A patch of protein surface that mixes tryptophans, charged side chains and exposed backbone poses a double problem: a binder must cover the aromatic rings while finding partners for the polar groups it buries. A DUF1266 domain-containing protein from Paenibacillus presents such a site, built from helices and loops, and the binder here is a nanobody. All structures and outcomes below are computed predictions, with no binding measured.

Target sequence: MNNLLSSSQLWALAAGDILLHANGFTYANEYAPDEGSCSIDDLKDVLLREWWSIVDEESAYSTLNWLTEEGHRIDFNQLRGILRVMTTKQQDLYIASLQDEYKAINARIVQRYDKLLPESGILAWDLGRAATICYFCAEVGYIPREYAWSYLLNNANQIQQSYRSWTEYGLAYIIGRQFWQKELDDSSTSIHLELIQRQLTDTNCPWSFLPWNSKLKN

Starting nanobody: AVQLQASGGGFVQPGGSLRLSCAASGFRVSSSPMGWFRQAPGKEREFVSSIGANIDRSNYADSVKGRFTISRDNSKNTVYLQMNSLRAEDTATYYCAKGPSGVNFRGWKYWGQGTQVTVSS

Backbone model:
């Protein structure tokens, strides 16, 4: 597609840049031109089918609805609510009482990051991935392109209203990834922090030149 | 080190049921694509079922839809294949596998030892 993207469209795609770049993908608009592009078969077979269980129009819509309405943030928000009515000592005792090792790890992640996150919490993890998945579902033909842009712009508006900067958004994404992985400060955390640093400082990356407060319109 | 151990195979009559288990170590099944494959003698290995890394949704080969169910138990780091209404053509060695690490690495990279399923009257 050689048509110029509006700044709103570019912003909406840029919201998915962490997932895009961490996995070696590029968008068709080639704003990261030195990265290799994936074939349509790679998108269908590896990203969509294997990682997301997306194989057709129905599963594409179901996944996008799940990311919009539920995602992994539901469990994060539940733990956040439980811990917020406790003192630090009460939180430590609660977490120590948990028999489920993975729930205890996730409670530790919430405890560590609650005061560093806005009220939106790890919404960035769900909606950041929604941007990339939606775009690629349209690229492989599972959903109409018009639907995809409507979804992307609505997604972008929700992200923009939920965070104050690309930095805050990117850090919330990383915390959401730790929550999904059930591992505090896992080995990929430093890789993702370096990605965010490049996206903020490289003049070719939209995060460096698109203001967070860009006006988003269809 | 990534390790996968498949178990639960055996002999069963047509119409019967078996549950296969795939115990994993060295990674989290909750955050990895996981799948089951099978290979009958003289045939290529074929896809049976998979479960995605990001959403709890499963895919099935047409030949097993409605009869087989893949699931995972994160607390045991284990993936299961519940096989119901078994048929003679389901006879094969069944393998569990961990999906690719990233988009640029096609195919299933890590495989367990097979477990034999034999369906005979």
């Amino acid at each position: 597609m050689n048509n110029l993207l509006s700044s709103s469209q570019l912003w909406a795609l840029a919201a998915g840049d962490i997932l895009l770049h961490a996995n070696g993908f590029t968008y068709a608009n080639e704003y990261a031109p030195d990265e290799g592009s994936c074939s349509i078969d790679d998108l269908k077979d590896v990203l969509l089918r294997e990682w997301w269980s997306i194989v057709d129009e129905e599963s594409a819509y179901s996944t996008l609805n799940w990311l919009t309405e539920e995602g992994h943030r539901i469990d994060f928000n539940q733990l956040r609510g439980i811990l917020r009515v406790m003192t630090t000592k009460q939180q430590d005792l609660y977490i120590a009482s948990l028999q489920d090792e993975y729930k205890a790890i996730n409670a530790r992640i919430v405890q560590r990051y609650d005061k560093l996150l806005p009220e939106s919490g790890i919404l960035a993890w769900d909606l950041g991935r929604a941007a990339t998945i939606c775009y690629f579902c349209a690229e492989v033909g599972y959903i109409p392109r018009e639907y995809a842009w409507s979804y992307l712009l609505n997604n972008a508006n929700q992200i923009q209203q939920s965070y104050r900067s690309w930095t805050e958004y990117g850090l919330a994404y990383i915390i959401g990834r730790q929550f999904w992985q059930k591992e505090l400060d896992d080995s990929s955390t430093s890789i993702h922090l370096e990605l965010i640093q490049r996206q903020l400082t490289d003049t070719n990356c939209p995060w460096s030149f698109l203001p967070w407060n860009s006006k988003l319109k269809n | 080190a990534v390790q996968l151990q498949a178990s639960g195979g055996g002999f069963v009559q047509p119409g019967g049921s078996l549950r296969l288990s795939c115990a994993a170590s060295g990674f989290r099944v909750s955050s990895s694509p996981m799948g089951w494959f099978r290979q009958a003698p003289g045939k290529e290995r074929e896809f049976v079922s998979s479960i995605g890394a990001n959403i709890d949704r499963s895919n099935y080969a047409d030949s097993v839809k409605g009869r087989f169910t893949i699931s995972r138990d994160n607390s045991k780091n284990t993936v299961y294949l519940q096989m119901n209404s078994l048929r003679a053509e389901d006879t094969a060695t069944y393998y569990c596998a961990k999906g690719p690490s990233g988009v640029n690495f096609r195919g299933w990279k890590y495989w367990g030892q097979g477990t034999q399923v034999t369906v005979s009257s």

Residues are numbered sequentially along each chain, not by an antibody scheme. Each candidate is compared with the parent sequence, the best design up to that point.

## Candidate 1: S30D and I55V

In CDR1, Ser30 grazes the target's Trp180 and Lys182, while in CDR2, Ile55 rests on its Thr63 and Trp66. Changing both is predicted to diminish binding, and no reliable binding mode emerges. Either the added charge or the smaller hydrophobic side chain could be responsible.

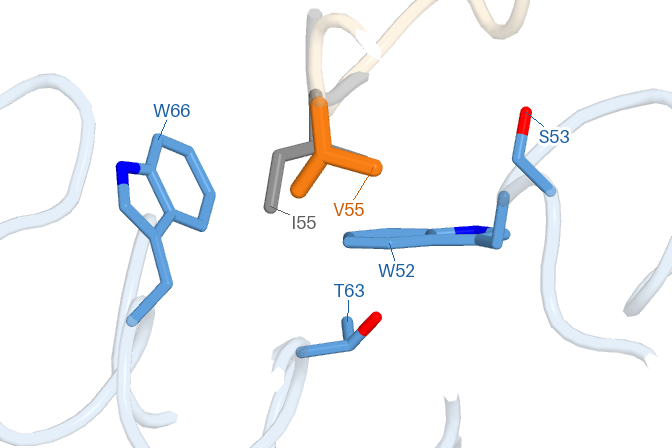
I55V near target Trp52, Thr63 and Trp66, with the old side chain gray, the new one orange and target residues blue. These views use one predicted model apiece and draw its polar contacts as dashes; the text follows the consensus of the predictions, so the two can differ.

## Candidate 2: A53F

Ala53 of CDR2 lies against target Trp51, and its backbone hydrogen-bonds to that residue's backbone and to Trp180. With phenylalanine, the nanobody is expected to be a weaker binder. Its placement becomes uncertain, perhaps because a ring cannot fit where the chains approach so closely.

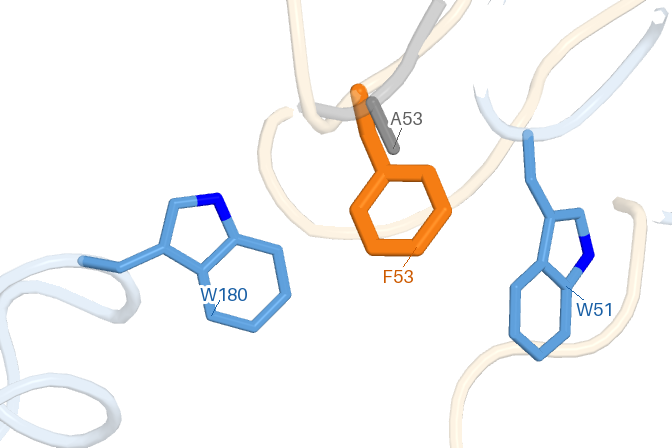
A53F beside target Trp51 and Trp180.

## Candidate 3: P33Y

Pro33 of CDR1 sits against the target's Glu50 and Trp51. Tyrosine brings a predicted loss and leaves no trustworthy pose to inspect. Its ring may be too large for the space.

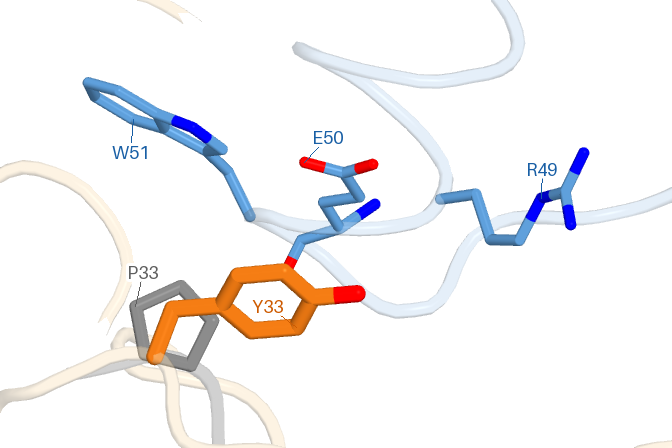
P33Y with target Arg49, Glu50 and Trp51.

## Candidate 4: S31D

Ser31, also in CDR1, touches target Trp180 and Gln181 and hydrogen-bonds to the Trp180 backbone. Aspartate is predicted to be deleterious. The complex is poorly defined, but burying a carboxylate against these uncharged residues is plausibly costly.

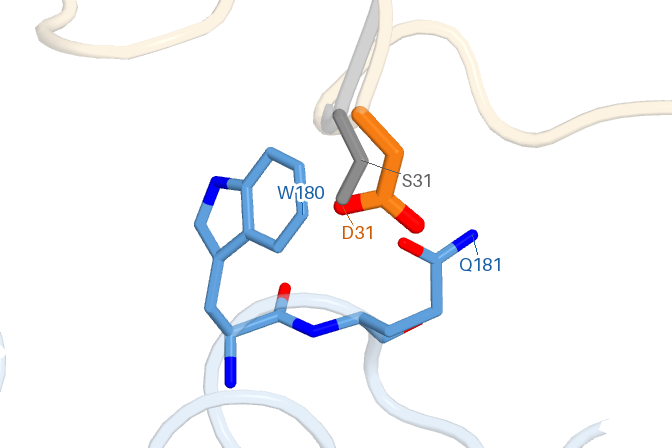
S31D laid onto the parent's pose, beside target Trp180 and Gln181.

## Candidate 5: R28A and P33L

Two CDR1 residues change together: Arg28, which leans on target Tyr102, and Pro33, which meets Glu50 and Trp51. The pair is predicted to be neutral and is not retained.

Both replacements keep the same partners, and the binder's Phe27 backbone gains a hydrogen bond to Tyr102. Position 33 seems to accept an aliphatic group more readily than tyrosine, although the two changes could offset each other.

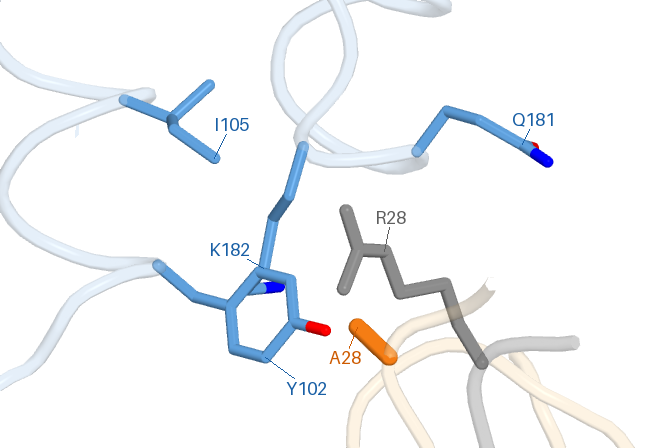
R28A among target Tyr102, Ile105, Gln181 and Lys182.

## Candidate 6: R57M

Arg57 of CDR2 hydrogen-bonds to target Thr63 and the backbone of Trp52 and Ser53, and lies along Ser53 and Ser59. The modelled interface deteriorates with methionine, and no dependable pose remains. Methionine offers length but no side-chain hydrogen-bond donors, which probably accounts for the loss.

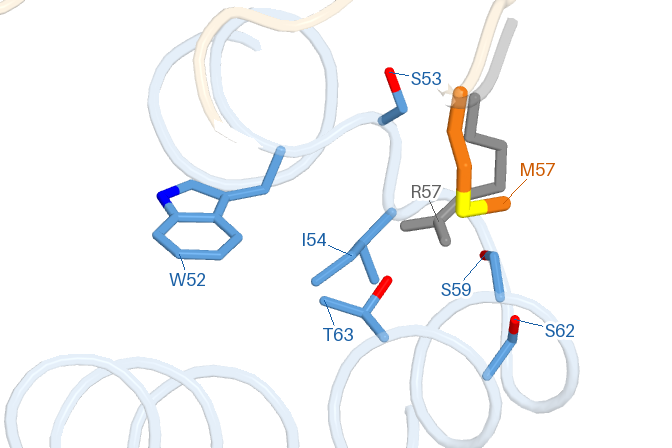
R57M with target Trp52, Ser53, Ser59 and Thr63.

## Candidate 7: W108R

Trp108 of CDR3 contacts target Glu50 and donates a hydrogen bond to it. Arginine is predicted to boost binding, so W108R enters the parent sequence.

Arg108 itself has no persistent partner on the target. Instead, its neighbor Lys109 forms a salt bridge with Glu50, while the binder's Ser31 loses its hydrogen bond to Trp180. The benefit may be indirect, arising from more positive charge near an acidic residue or from an adjustment of the loop.

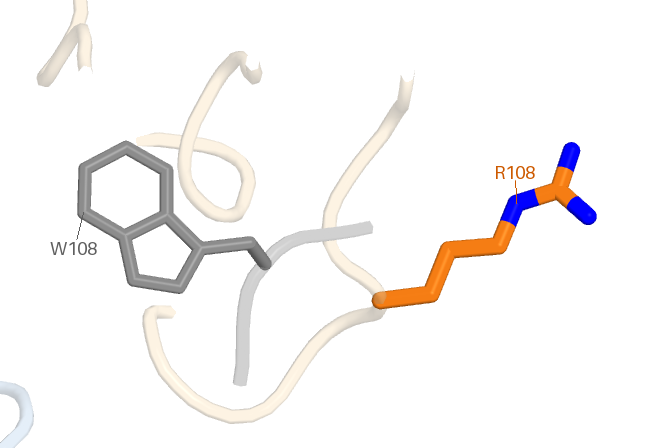
W108R with the old binder laid onto the new pose and no target residue close enough to draw.

## Candidate 8: R57S

In the new parent sequence, Arg57 still bonds to the target's Trp52, Ser53 and Thr63. Serine causes a large predicted loss, and the nanobody cannot be placed with confidence. Taken with methionine, this suggests that the position needs both reach and hydrogen-bond donors.

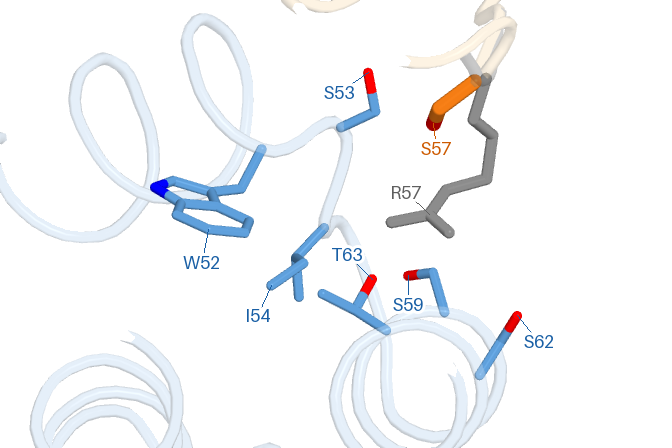
R57S laid onto the parent's pose, near target Trp52, Ser53 and Thr63.

## Candidate 9: S31Y

The binder's Ser31 now simply nestles against target Trp180 and Gln181. Tyrosine is predicted to diminish binding. It contacts Lys182 in place of those two residues, and framework Asn74 loses touch with target Tyr102. As with aspartate, the likely lesson is that a small, uncharged residue fits best.

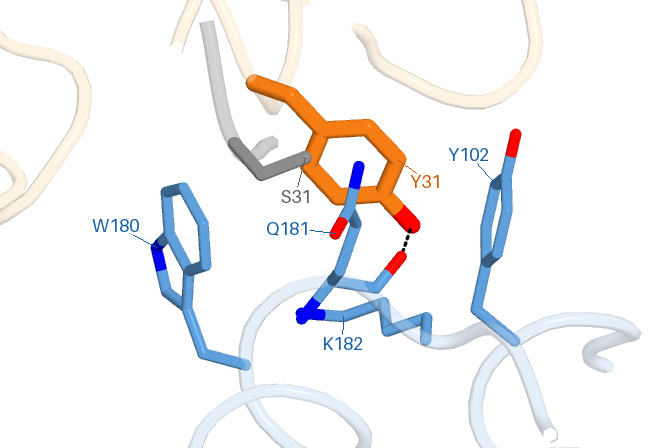
S31Y among target Tyr102, Trp180, Gln181 and Lys182.

## Candidate 10: F105Y

Phe105 of CDR3 occupies a largely hydrophobic patch formed by target Asn23, Phe25, Cys38, Val46 and Leu47. Adding a hydroxyl leaves predicted binding about the same, and phenylalanine stays. Tyrosine gives up Cys38 and Leu47 but gains a hydrogen bond from its backbone to Asn23, apparently an even trade.

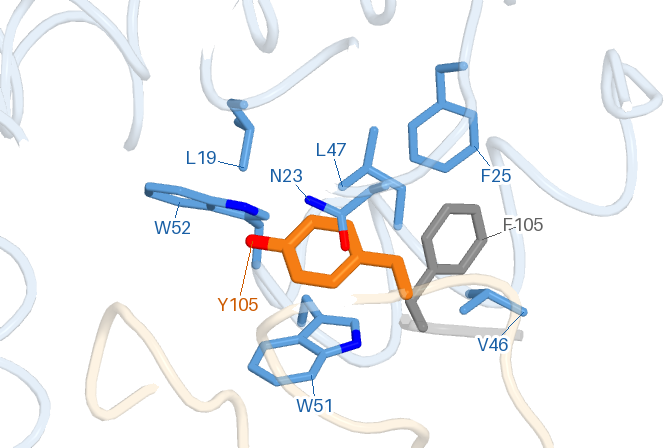
F105Y with target Asn23, Phe25, Val46 and Leu47.

## Candidate 11: N54E

Asn54 of CDR2 rests on target Trp52 and hydrogen-bonds to His72, Arg129 and, twice, the Trp51 backbone. The glutamate variant is expected to be a weaker binder.

Glu54 forms a salt bridge with Arg129 and reaches Trp180, but the His72 bond and the side-chain bond to Trp51 disappear, as does the binder's Asn74 contact with Tyr102. An amide can both donate and accept hydrogen bonds, which may matter more here than pairing charges.

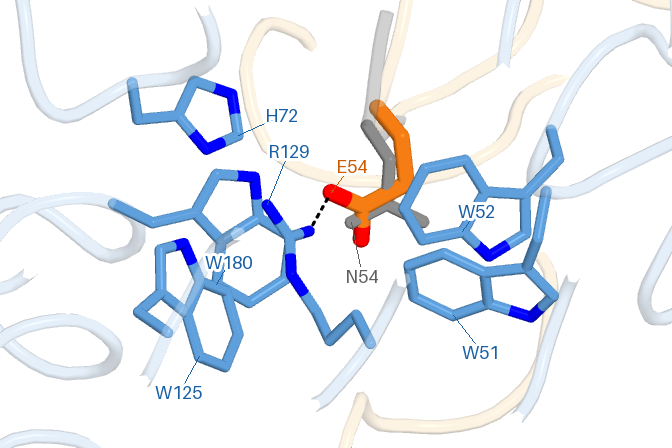
N54E among target Trp51, Trp52, His72, Arg129 and Trp180.

## Candidate 12: G52A and G102D

Gly52 of CDR2 hydrogen-bonds through its backbone to target Ser53, and Gly102 of CDR3 only brushes the target's Asn23, Trp51 and Arg177. Replacing both gives a large predicted gain, and both changes are carried forward.

Ala52 exchanges the hydrogen bond for packing against Trp52 and Ser53. Asp102 forms a salt bridge with Arg177, lies against Trp51 and Trp180, and bonds through its backbone to Asn23, as the binder's Asn104 now does. Arg57 loses its bonds to target Trp52 and Ser53 but gains one to Ser62. Filled space, paired charges and stiffer loops could all contribute, and neither change can be credited alone.

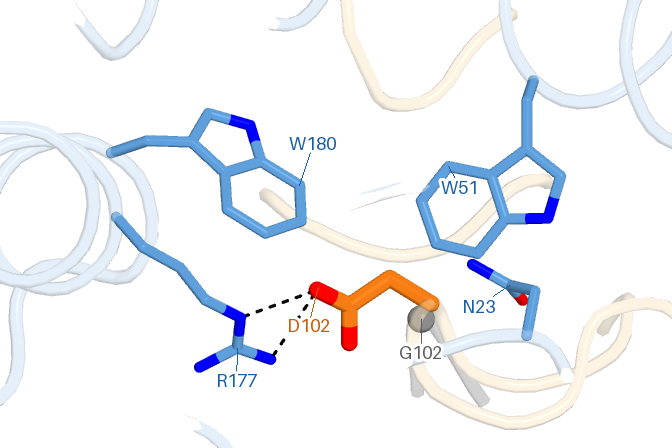
G102D with target Asn23, Trp51, Arg177 and Trp180.

## Candidate 13: N59Q

Asn59 of CDR2 touches target Ser53 and hydrogen-bonds to it. Lengthening the side chain by one methylene is predicted to be beneficial, and N59Q joins the parent sequence.

Gln59 bonds to both the side chain and backbone of Ser53 and contacts target Val55, so extra reach is the likely advantage. Elsewhere in the binder, Arg57 recovers its bonds to the Trp52 and Ser53 backbone, and the Asn74 backbone bonds to Tyr102.

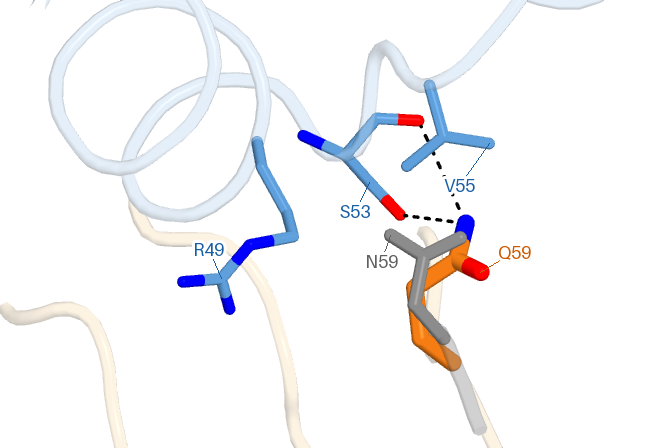
N59Q beside target Arg49, Ser53 and Val55.

## Candidate 14: R108W

Arg108, which has no lasting target contact, reverts to tryptophan. The modelled interface deteriorates sharply, so arginine stays.

Trp108 regains its packing and hydrogen bond with Glu50. However, the binder's Pro100 loses its contacts with target Val46 and Trp51, and its Arg28 no longer bonds to Tyr102. The residue here probably acts through loop shape or charge, so its own contacts are a poor guide to its value.

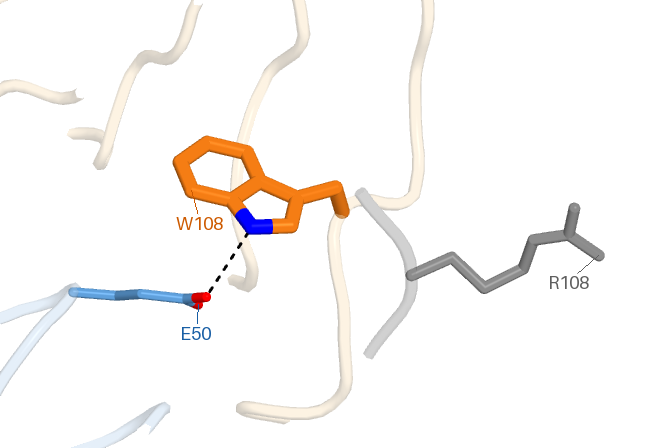
R108W next to target Glu50.

## Candidate 15: A53P

The binder's Ala53 still pairs its backbone with that of target Trp51. Proline is predicted to be deleterious. It packs against Trp51 and Trp180, but the backbone pairing vanishes, along with hydrogen bonds from the binder's Arg57, Pro100 and Arg106. Proline's lack of an amide hydrogen is a likely cause and, with the phenylalanine result, suggests little freedom at this position.

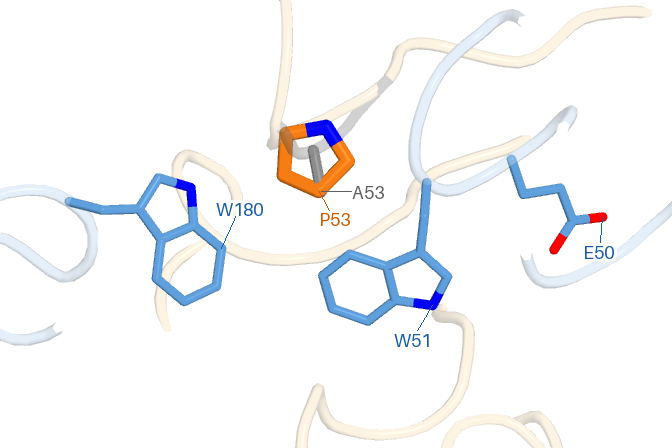
A53P with target Glu50, Trp51 and Trp180.

## Candidate 16: G99Y

Gly99 of CDR3 makes only glancing contact with target Glu50. A predicted loss follows its replacement by tyrosine. The ring settles against Glu50, but the binder loses the Ala53 backbone bond to Trp51 and the Pro100 contact with Val46. The added bulk may displace both loops.

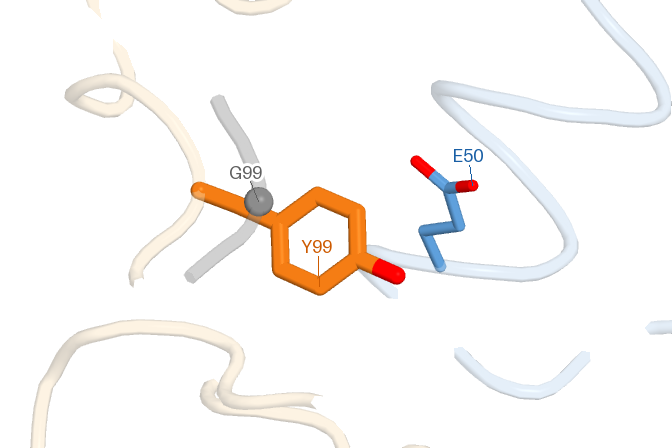
G99Y beside target Glu50.

## What the predictions favor

The best design is candidate 13, which carries G52A, N59Q, G102D and W108R. Its interface is modelled with confidence, and it is expected to be a much stronger binder than the starting nanobody.

Final sequence: AVQLQASGGGFVQPGGSLRLSCAASGFRVSSSPMGWFRQAPGKEREFVSSIAANIDRSQYADSVKGRFTISRDNSKNTVYLQMNSLRAEDTATYYCAKGPSDVNFRGRKYWGQGTQVTVSS

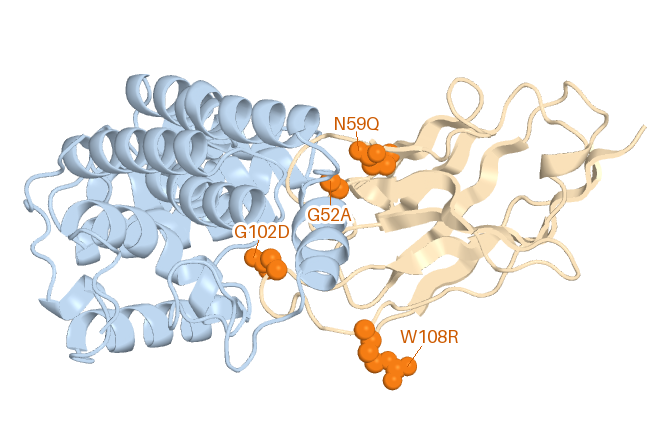
The final complex, with the target pale blue, the binder pale orange and the side chains that differ from the start as orange spheres.

The predictions favor a CDR2 that fits closely along target Trp51, Trp52 and Ser53. That means a small residue with a free backbone NH at 53, asparagine's amide at 54, arginine's long hydrogen-bond donor at 57 and glutamine's reach at 59. Ile55 supplies hydrophobic contact with target Trp66. In CDR1, a small, uncharged residue suits 31, and proline or possibly leucine suits 33.

In CDR3, the favored design sets Asp102 against target Arg177, a change assessed only together with Ala52. Either phenylalanine or tyrosine serves at 105, arginine is preferred to tryptophan at 108, and Lys109 pairs with target Glu50.

The predictions argue against aromatic bulk at binder positions 31, 33, 53 and 99, carboxylates at 31 and 54, proline at 53, and methionine or serine at 57. On this surface, a new side-chain contact is generally not expected to repay the loss of a hydrogen bond to the backbone of target Trp51.